# Fitting a nanobody to a methyltransferase DNA binding domain

The surface this nanobody covered was a patch of helices and loops, with glutamates and arginines scattered around a tryptophan, a tyrosine and a leucine. It belonged to a methylated-DNA-[protein]-cysteine S-methyltransferase DNA binding domain-containing protein from Actinomycetota. All structures and binding outcomes here were computed predictions, not measurements.

Target sequence: MKRAPTSSVGLAVRAGRRTGPTPYARAVLDVVDRIPPGRVLTYGDVAELMGRGSPRTVGAVLSEHGREVPWQRVVQASGRPAEPYLREALVLLVEEGCPVQGERVDLAAARWDGQDSTGGR

Starting nanobody: QVQLQESGGGLVQAGGSLRLSCAASGNSIRRYILGWYRQAPGKERELVASISIDRSTDYADSVKGRFTISRDNAKNTVYLQMNSLKPEDTAVYYCAAGSPPRSPGGKYGPDDYDYWGQGTQVTVSS

The predicted pose of the binder on its target:
């Protein structure tokens, strides 16, 4: 059971902020959260859109922090979702209308261009 | 963040049936594993049933063939159909939701669920 921040160890009140994602990790999660349903990026695409990082570091962020973002929309360069959640990702992607053939997304049809919709702000 | 609310509990005679519902709000359940747990007085909370994103299911041996877990992602609801109820099924039943574990096909334990409902009482009379 968690105590209130004003308990006997005052400075512990910021533990939640200290355990949150790094600025890099937050940037990765923000990009992934923007991917529309039915569209995907590769891990390299995410890094390229951010202008920094690598497929490996993007993957590490999603493994550690990706539980609340549409992690299924980030795939390998081949279009294949990464293990260990290949089956789960394919189910979600098909439900979203993403063009899937076998175990791979059809990247030519599904790759997101990185542009947000022009809907209201 | 998802909030879970169970319903459908109550008093039922042995051999009867109940259907529990768990309505989720605050977020879609599509990316969550979902489970039903139960706790009888003086006993530890135990898994009853779980259902993954790909709809694969797992059941406690004591309920196999009698209980069925299902999910309706469009209604943001998970269900537990309980048939052939026995007095030993008497417990508070809890709905739970969490992200999938890192290992594919692994069994889910209580630590894999981040969100829990308040529980609904099921009482089965002889």
């Amino acid at each position: 059971m968690k105590r209130a921040p004003t308990s006997s160890v005052g400075l512990a009140v910021r533990a939640g902020r200290r355990t949150g994602p790094t600025p890099y990790a937050r940037a990765v999660l923000d990009v992934v959260d923007r991917i529309p349903p039915g569209r995907v990026l590769t891990y390299g695409d995410v890094a390229e859109l951010m202008g920094r990082g690598s497929p490996r570091t993007v993957g590490a962020v999603l493994s550690e922090h990706g539980r609340e973002v549409p992690w299924q929309r980030v795939v390998q360069a081949s279009g294949r979702p990464a293990e260990p959640y290949l089956r789960e990702a394919l189910v979600l992607l098909v439900e979203e209308g993403c063009p899937v053939q076998g175990e791979r997304v059809d990247l030519a049809a599904a790759r997101w261009d990185g542009q947000d919709s022009t809907g209201g702000r | 963040q998802v909030q879970l609310q169970e319903s459908g509990g109550g008093l039922v005679q042995a051999g009867g049936s109940l259907r529990l519902s768990c309505a989720a709000s605050g977020n879609s359940i599509r990316r969550y594993i979902l489970g039903w747990y139960r706790q009888a007085p003086g006993k530890e909370r135990e898994l009853v049933a779980s259902i993954s994103i790909d709809r694969s299911t797992d059941y406690a041996d004591s309920v196999k063939g009698r209980f069925t877990i299902s999910r309706d992602n469009a209604k943001n609801t998970v269900y537990l159909q309980m048939n052939s109820l026995k007095p030993e099924d008497t417990a508070v039943y809890y709905c739970a939701a969490g992200s999938p574990p890192r290992s594919p096909g692994g069994k889910y334990g209580p630590d894999d669920y981040d969100y829990w409902g308040q529980g609904t009482q099921v009482t089965v009379s002889s």

Residues are numbered sequentially along each chain, not by an antibody scheme. At the start, Arg30 in the nanobody's first binding loop, CDR1, formed salt bridges with the target's Glu95 and Glu96. In CDR2, Arg55 also paired with Glu95, while Ile53 rested against target Trp71, Glu88 and Leu92. CDR3 lay across the target's Arg67 and Tyr85. Each mutant was built on the running best and compared with it.

## Mutant 1: Ser99 to Glu and Arg102 to Leu

Changing Ser99 to Glu and Arg102 to Leu in CDR3 was predicted to be strongly deleterious. The serine had hydrogen-bonded to target Arg67, while the arginine had bonded to target Ser63 and formed a salt bridge with Glu64. The mutant could not be placed reliably, and this result alone could not separate the two changes.

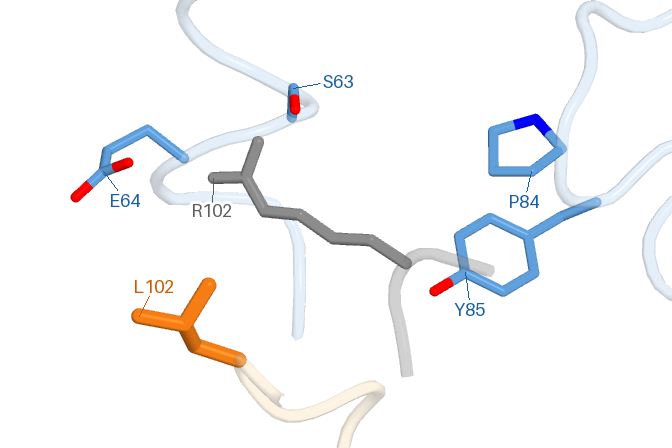
Arg102 to Leu overlaid on the earlier pose, with the old side chain gray, the new one orange, and target Ser63, Glu64, Pro84 and Tyr85 blue. Dashes in these pictures mark polar contacts in a single prediction; only those that persist from model to model count as bonds in the text.

## Mutant 2: Arg31 to Asp

Arg31 to Asp, in CDR1, was predicted to be deleterious. The arginine had hydrogen-bonded to the backbone of target Val69 and lain against Val69, Pro70, Trp71 and Leu92. With aspartate, no dependable binding mode emerged. A short, acidic side chain probably could neither span that surface nor donate the hydrogen bond.

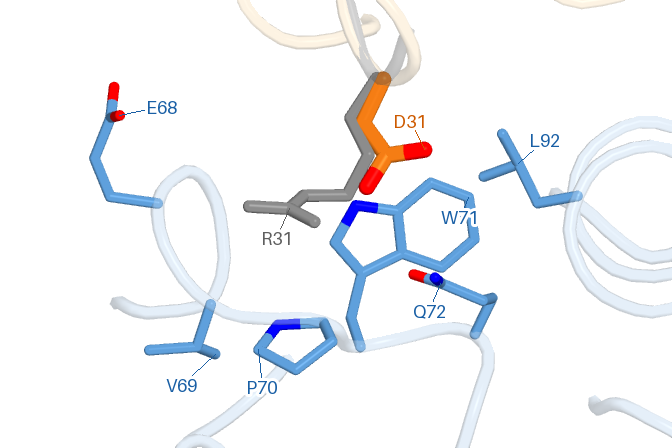
Arg31 to Asp overlaid on the earlier pose, near target Glu68, Val69, Pro70, Trp71 and Leu92.

## Mutant 3: Ser99 to Met

The prediction for Ser99 to Met was neutral, so the starting design remained the running best. Methionine still leaned on target Arg67 but gave up the serine's hydrogen bond, and the nanobody shifted. Apparently that bond was dispensable and a longer, uncharged side chain could be accommodated.

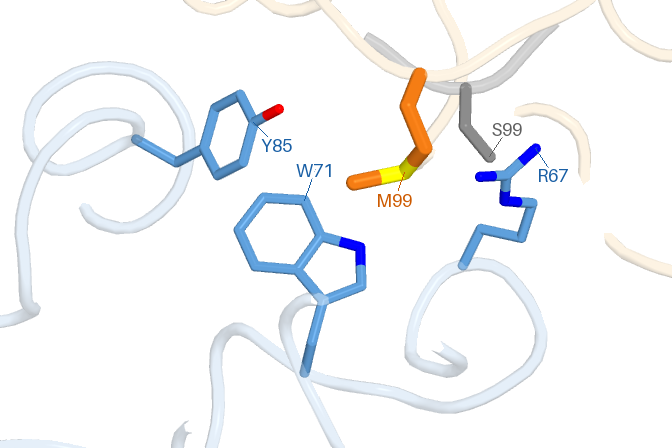
Ser99 to Met with target Arg67, Trp71 and Tyr85.

## Mutant 4: Ser99 to Asp

Ser99 to Asp was predicted to be strongly deleterious. An acid might seem a natural partner for target Arg67, which the serine had touched, yet the complex became uncertain. One possible reason is that the nanobody's Asp114 already paired with Arg67 and the target's Glu68 lay close by, leaving another negative charge unwelcome.

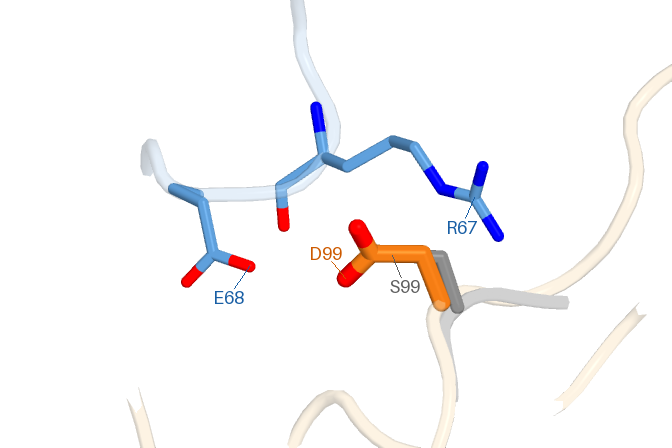
Ser99 to Asp overlaid on the earlier pose, beside target Arg67 and Glu68.

## Mutant 5: Ser99 to Glu

On its own, Ser99 to Glu was also predicted to be strongly deleterious. No trustworthy arrangement replaced the serine's contact with target Arg67. Since both acids fared badly while methionine was tolerated, charge was a likelier cause than size. This change would have sufficed to sink mutant 1, leaving the effect of its leucine unknown.

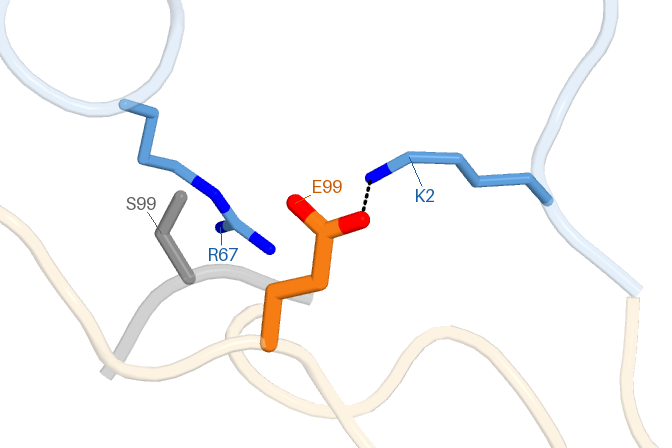
Ser99 to Glu with target Lys2 and Arg67.

## Mutant 6: Asn27 to Thr and Pro100 to His

Together, Asn27 to Thr in CDR1 and Pro100 to His in CDR3 were predicted to be deleterious. The asparagine had only grazed target Glu68, whereas the proline had sat against target Tyr85 and made a backbone hydrogen bond to it. The mutant's placement was too uncertain to interpret, and neither change could be blamed individually.

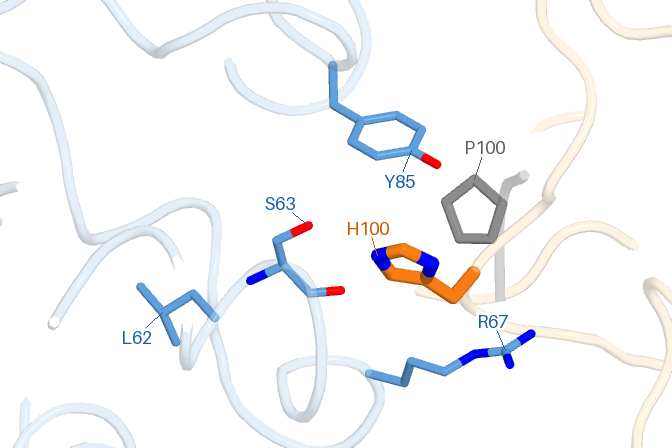
Pro100 to His overlaid on the earlier pose, among target Leu62, Ser63, Arg67 and Tyr85.

## Mutant 7: Ser52 to Asn

Ser52 to Asn, in CDR2, was predicted to be beneficial, and this mutant became the running best. Serine had scarcely reached target Glu88, but asparagine nestled against it and formed a hydrogen bond. The amide's extra reach probably brought a donor within range of the carboxylate. Elsewhere, the nanobody's Arg102 lost its salt bridge with target Glu64 and came near the like-charged Arg67.

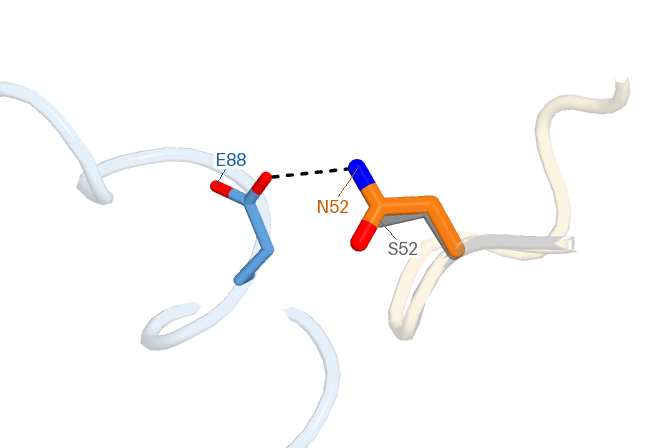
Ser52 to Asn beside target Glu88, with the old nanobody overlaid on the new pose.

## Mutant 8: Tyr108 to Arg

Changing Tyr108 to Arg in CDR3 came out neutral in the prediction and was not kept. Neither residue held a consistent contact with the target, which may explain the indifference. The nanobody did shift, and its Arg102 lost a backbone hydrogen bond to target Tyr85.

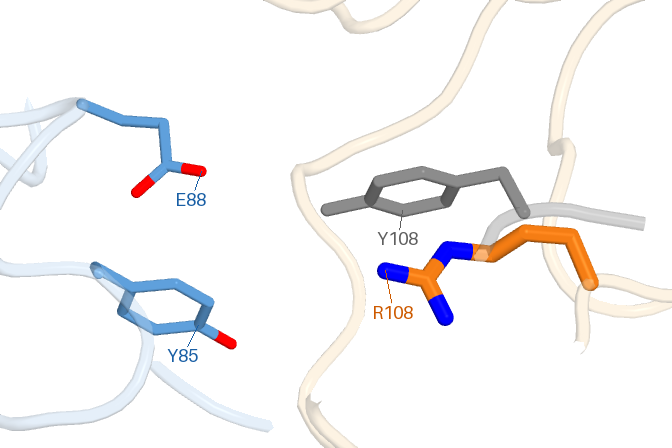
Tyr108 to Arg with target Tyr85 and Glu88.

## Mutant 9: Asn52 to Phe

A strongly deleterious effect was predicted for Asn52 to Phe. It removed the amide that had bonded to target Glu88, and the nanobody no longer settled convincingly. Unlike serine or asparagine, phenylalanine has no side-chain donor, and its bulky ring was probably a poor neighbor for a carboxylate.

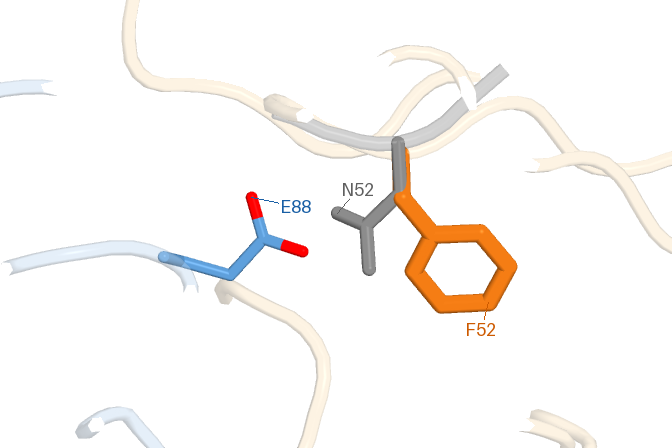
Asn52 to Phe beside target Glu88.

## Mutant 10: Pro100 to Ile

Pro100 to Ile was predicted to be beneficial and joined Asn52 in the running best. Where proline had rested only on target Tyr85, isoleucine fitted against Trp71, Tyr85 and Glu88 and made a backbone hydrogen bond to Trp71. Its branched, nonpolar side chain likely suited the aromatic surface, and removing the proline ring may have freed the backbone to adjust.

Other contacts changed too. The nanobody's Pro101 now met target Arg67 and Trp71, and its Asp54 met target Arg87. In CDR1, Asn27 and Tyr32 lost hydrogen bonds to target Glu68, and Arg31 came away from target Pro70.

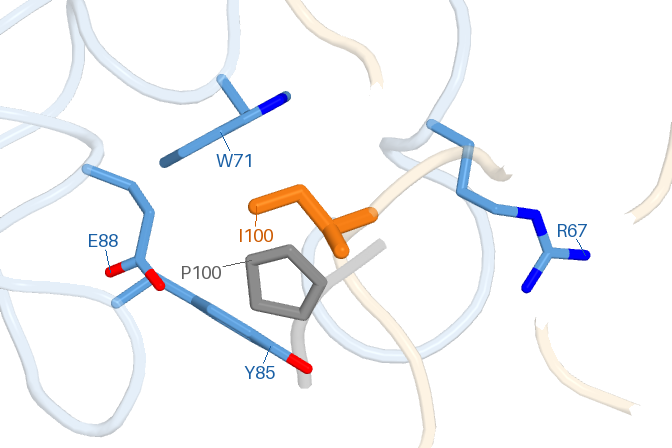
Pro100 to Ile among target Arg67, Trp71, Tyr85 and Glu88.

## Mutant 11: Tyr113 to Ile

The prediction for Tyr113 to Ile, in CDR3, was deleterious. Neither side chain engaged the target steadily, so direct contacts did not explain the result. The nanobody's Pro101 did lose touch with target Arg67, hinting that the tyrosine helped support the loop's shape.

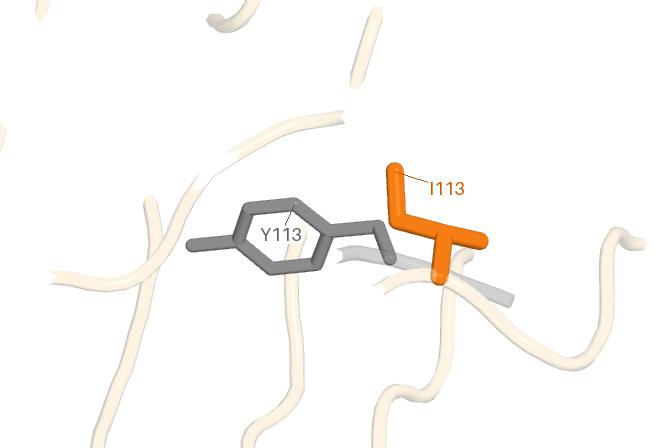
Tyr113 to Ile, with no target residue close enough to be drawn.

## Mutant 12: Asn52 to Lys and Asp54 to Leu

Combining Asn52 to Lys with Asp54 to Leu in CDR2 was predicted to be strongly deleterious. The asparagine had bonded to target Glu88, and the aspartate had lain against target Arg87. Although lysine could in principle pair with Glu88, no credible complex formed. Losing either of the original polar partners could have been responsible.

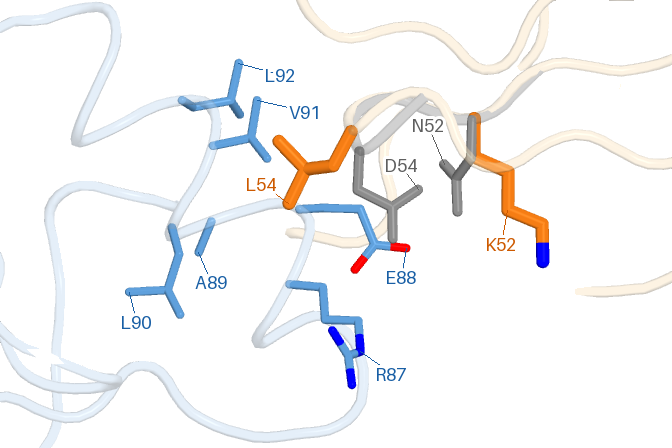
Asn52 to Lys and Asp54 to Leu overlaid on the earlier pose, along target Arg87 through Leu92.

## Mutant 13: Arg102 to Tyr

Arg102 to Tyr was predicted to be deleterious, even though it removed a positive charge near target Arg67 and kept the backbone hydrogen bond to target Tyr85. The nanobody moved, regaining CDR1 contacts with target Glu68 and Pro70 while its Asp54 parted from target Arg87. The arginine may have helped maintain a more favorable overall orientation.

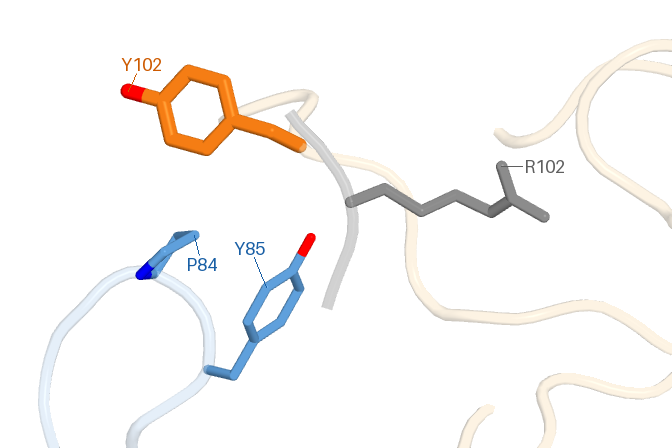
Arg102 to Tyr near target Pro84 and Tyr85, with the old nanobody overlaid on the new pose.

## Mutant 14: Gly98 to Leu and Ser103 to Asp

Gly98 to Leu and Ser103 to Asp, both in CDR3, were jointly predicted to be beneficial and were carried into the running best. The serine had just brushed target Tyr85, while the glycine and both new residues made no lasting target contact. The contacts therefore left the gain unexplained. An effect on loop shape was possible, but neither change could be credited alone.

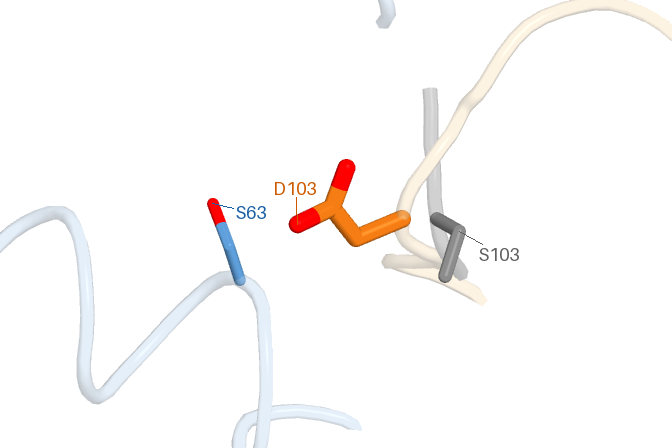
Ser103 to Asp with target Ser63.

## Mutant 15: Arg102 to Gly

Trimming Arg102 to Gly was predicted to be strongly deleterious. Glycine lost the backbone hydrogen bond to target Tyr85 and only skimmed Ser63, Arg67 and Tyr85, while the nanobody's Pro101 slipped off Arg67. New contacts from nanobody Arg31, Asp103 and Asp114 to target Trp71, Tyr85 and Arg67, respectively, did not compensate. Glycine may have made the loop too flexible, which would fit its faring worse than tyrosine had.

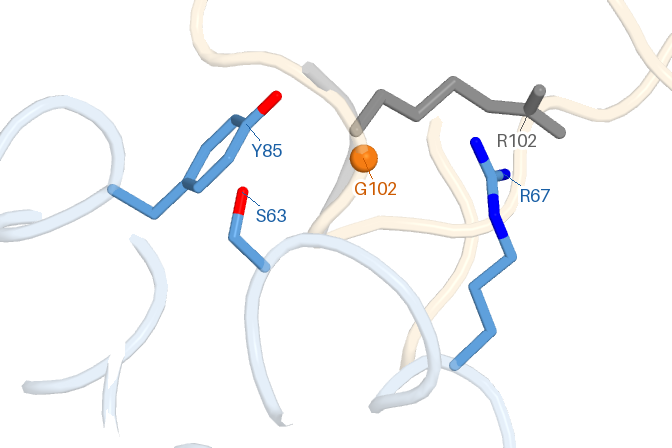
Arg102 to Gly with target Ser63, Arg67 and Tyr85.

## Mutant 16: Ile53 to His and Asp54 to Ile

For Ile53 to His with Asp54 to Ile, the predicted effect was strongly deleterious. In the running best, Ile53 had pressed against target Glu88 and Leu92, and Asp54 had formed a salt bridge with target Arg87. The mutant found no well-defined position. It put a polar ring at a largely hydrophobic contact and removed a charge partner, and either could have mattered.

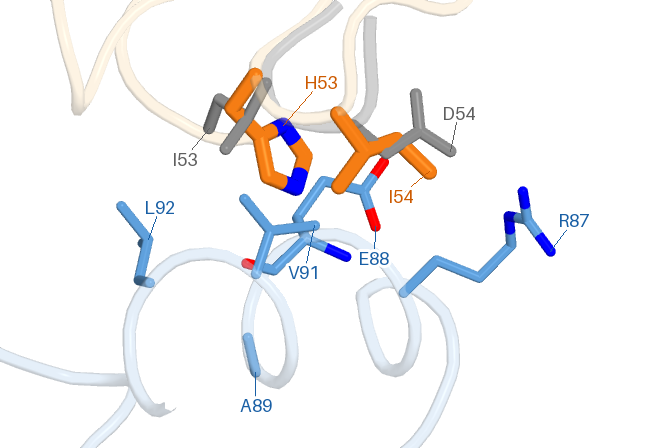
Ile53 to His and Asp54 to Ile overlaid on the earlier pose, near target Arg87, Glu88, Val91 and Leu92.

## Mutant 17: Asp54 to Tyr

Asp54 to Tyr alone was predicted to be strongly deleterious. The acid that had paired with target Arg87 was gone, and the nanobody could not be positioned with any certainty. Every mutant lacking this aspartate had fared badly, suggesting a need for a small, negative side chain, although tyrosine's bulk might also have contributed.

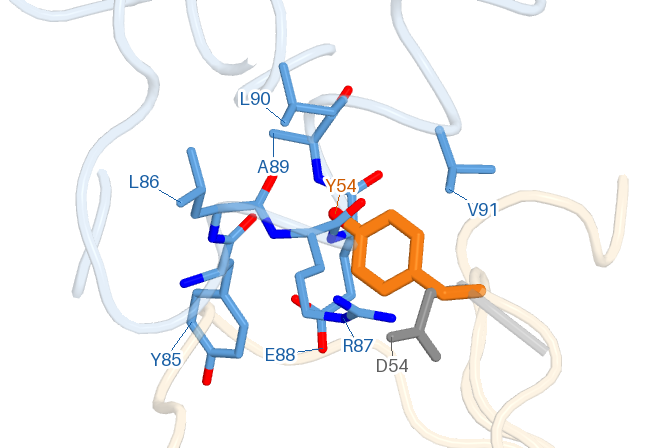
Asp54 to Tyr overlaid on the earlier pose, along target Tyr85 through Val91.

## Mutant 18: Ile100 to Trp

Enlarging Ile100 to Trp was predicted to be strongly deleterious. Tryptophan still touched target Trp71 and Tyr85 but lost the backbone hydrogen bond to Trp71 and the contact with Glu88. The nanobody's Asn52 and Pro101 stopped resting on target Glu88 and Gly66, respectively, while its Arg31 met target Pro70 and Trp71 and approached the like-charged Arg73. The large ring probably kept the neighboring residues from seating properly.

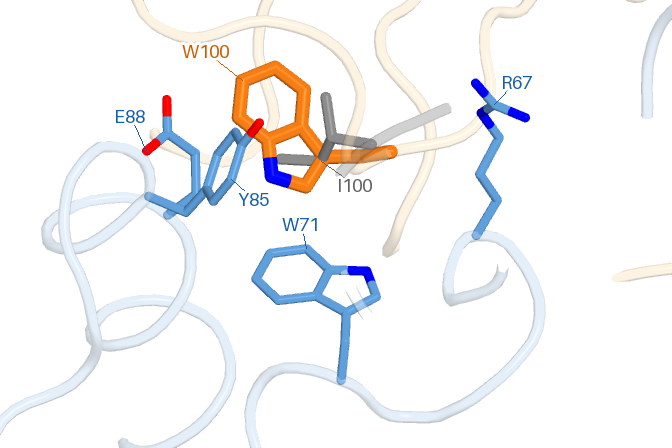
Ile100 to Trp among target Arg67, Trp71, Tyr85 and Glu88.

## The final design

The overall best was mutant 14, carrying Ser52 to Asn, Gly98 to Leu, Pro100 to Ile and Ser103 to Asp. It was predicted to be far better than the starting nanobody, and its interface was modelled with confidence.

Final sequence: QVQLQESGGGLVQAGGSLRLSCAASGNSIRRYILGWYRQAPGKERELVASINIDRSTDYADSVKGRFTISRDNAKNTVYLQMNSLKPEDTAVYYCAALSIPRDPGGKYGPDDYDYWGQGTQVTVSS

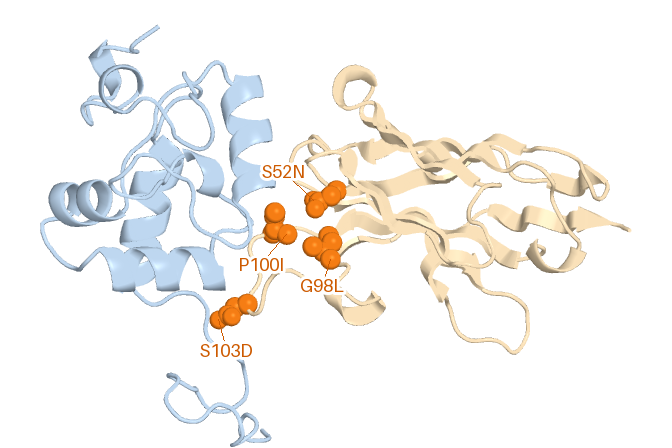
The whole final complex, with the target pale blue, the nanobody pale orange and the side chains that differ from the start as orange spheres.

## What this target wants from a binder

Along the target helix running from Arg87 to Glu96, the predictions favored closely matched chemistry: binder Asn52 to hydrogen-bond with Glu88, a small acid at position 54 to pair with Arg87, and hydrophobic Ile53 against Leu92, though Ile53 was never changed alone. Binder Arg31 also rested on Leu92 and was preferred to aspartate. Binder Arg30 and Arg55 supplied salt bridges to the acidic end of the helix, but their importance went untested.

In CDR3, the predictions favored a medium-sized hydrophobic residue at position 100, where isoleucine fitted against target Trp71 and Tyr85 with binder Pro101 alongside. Arginine was the best residue tried at 102, despite its proximity to target Arg67. Binder Tyr113 and the pairing of Leu98 with Asp103 were also favored, though none made steady target contact.

The changes to avoid, by these predictions, were acids at binder positions 31 and 99, bulky aromatics at 52, 54 and 100, and glycine or tyrosine at 102. The nearest target charge was an unreliable guide on its own: an acid was favored beside Arg87, yet adding one at position 99, beside Arg67, was strongly disfavored.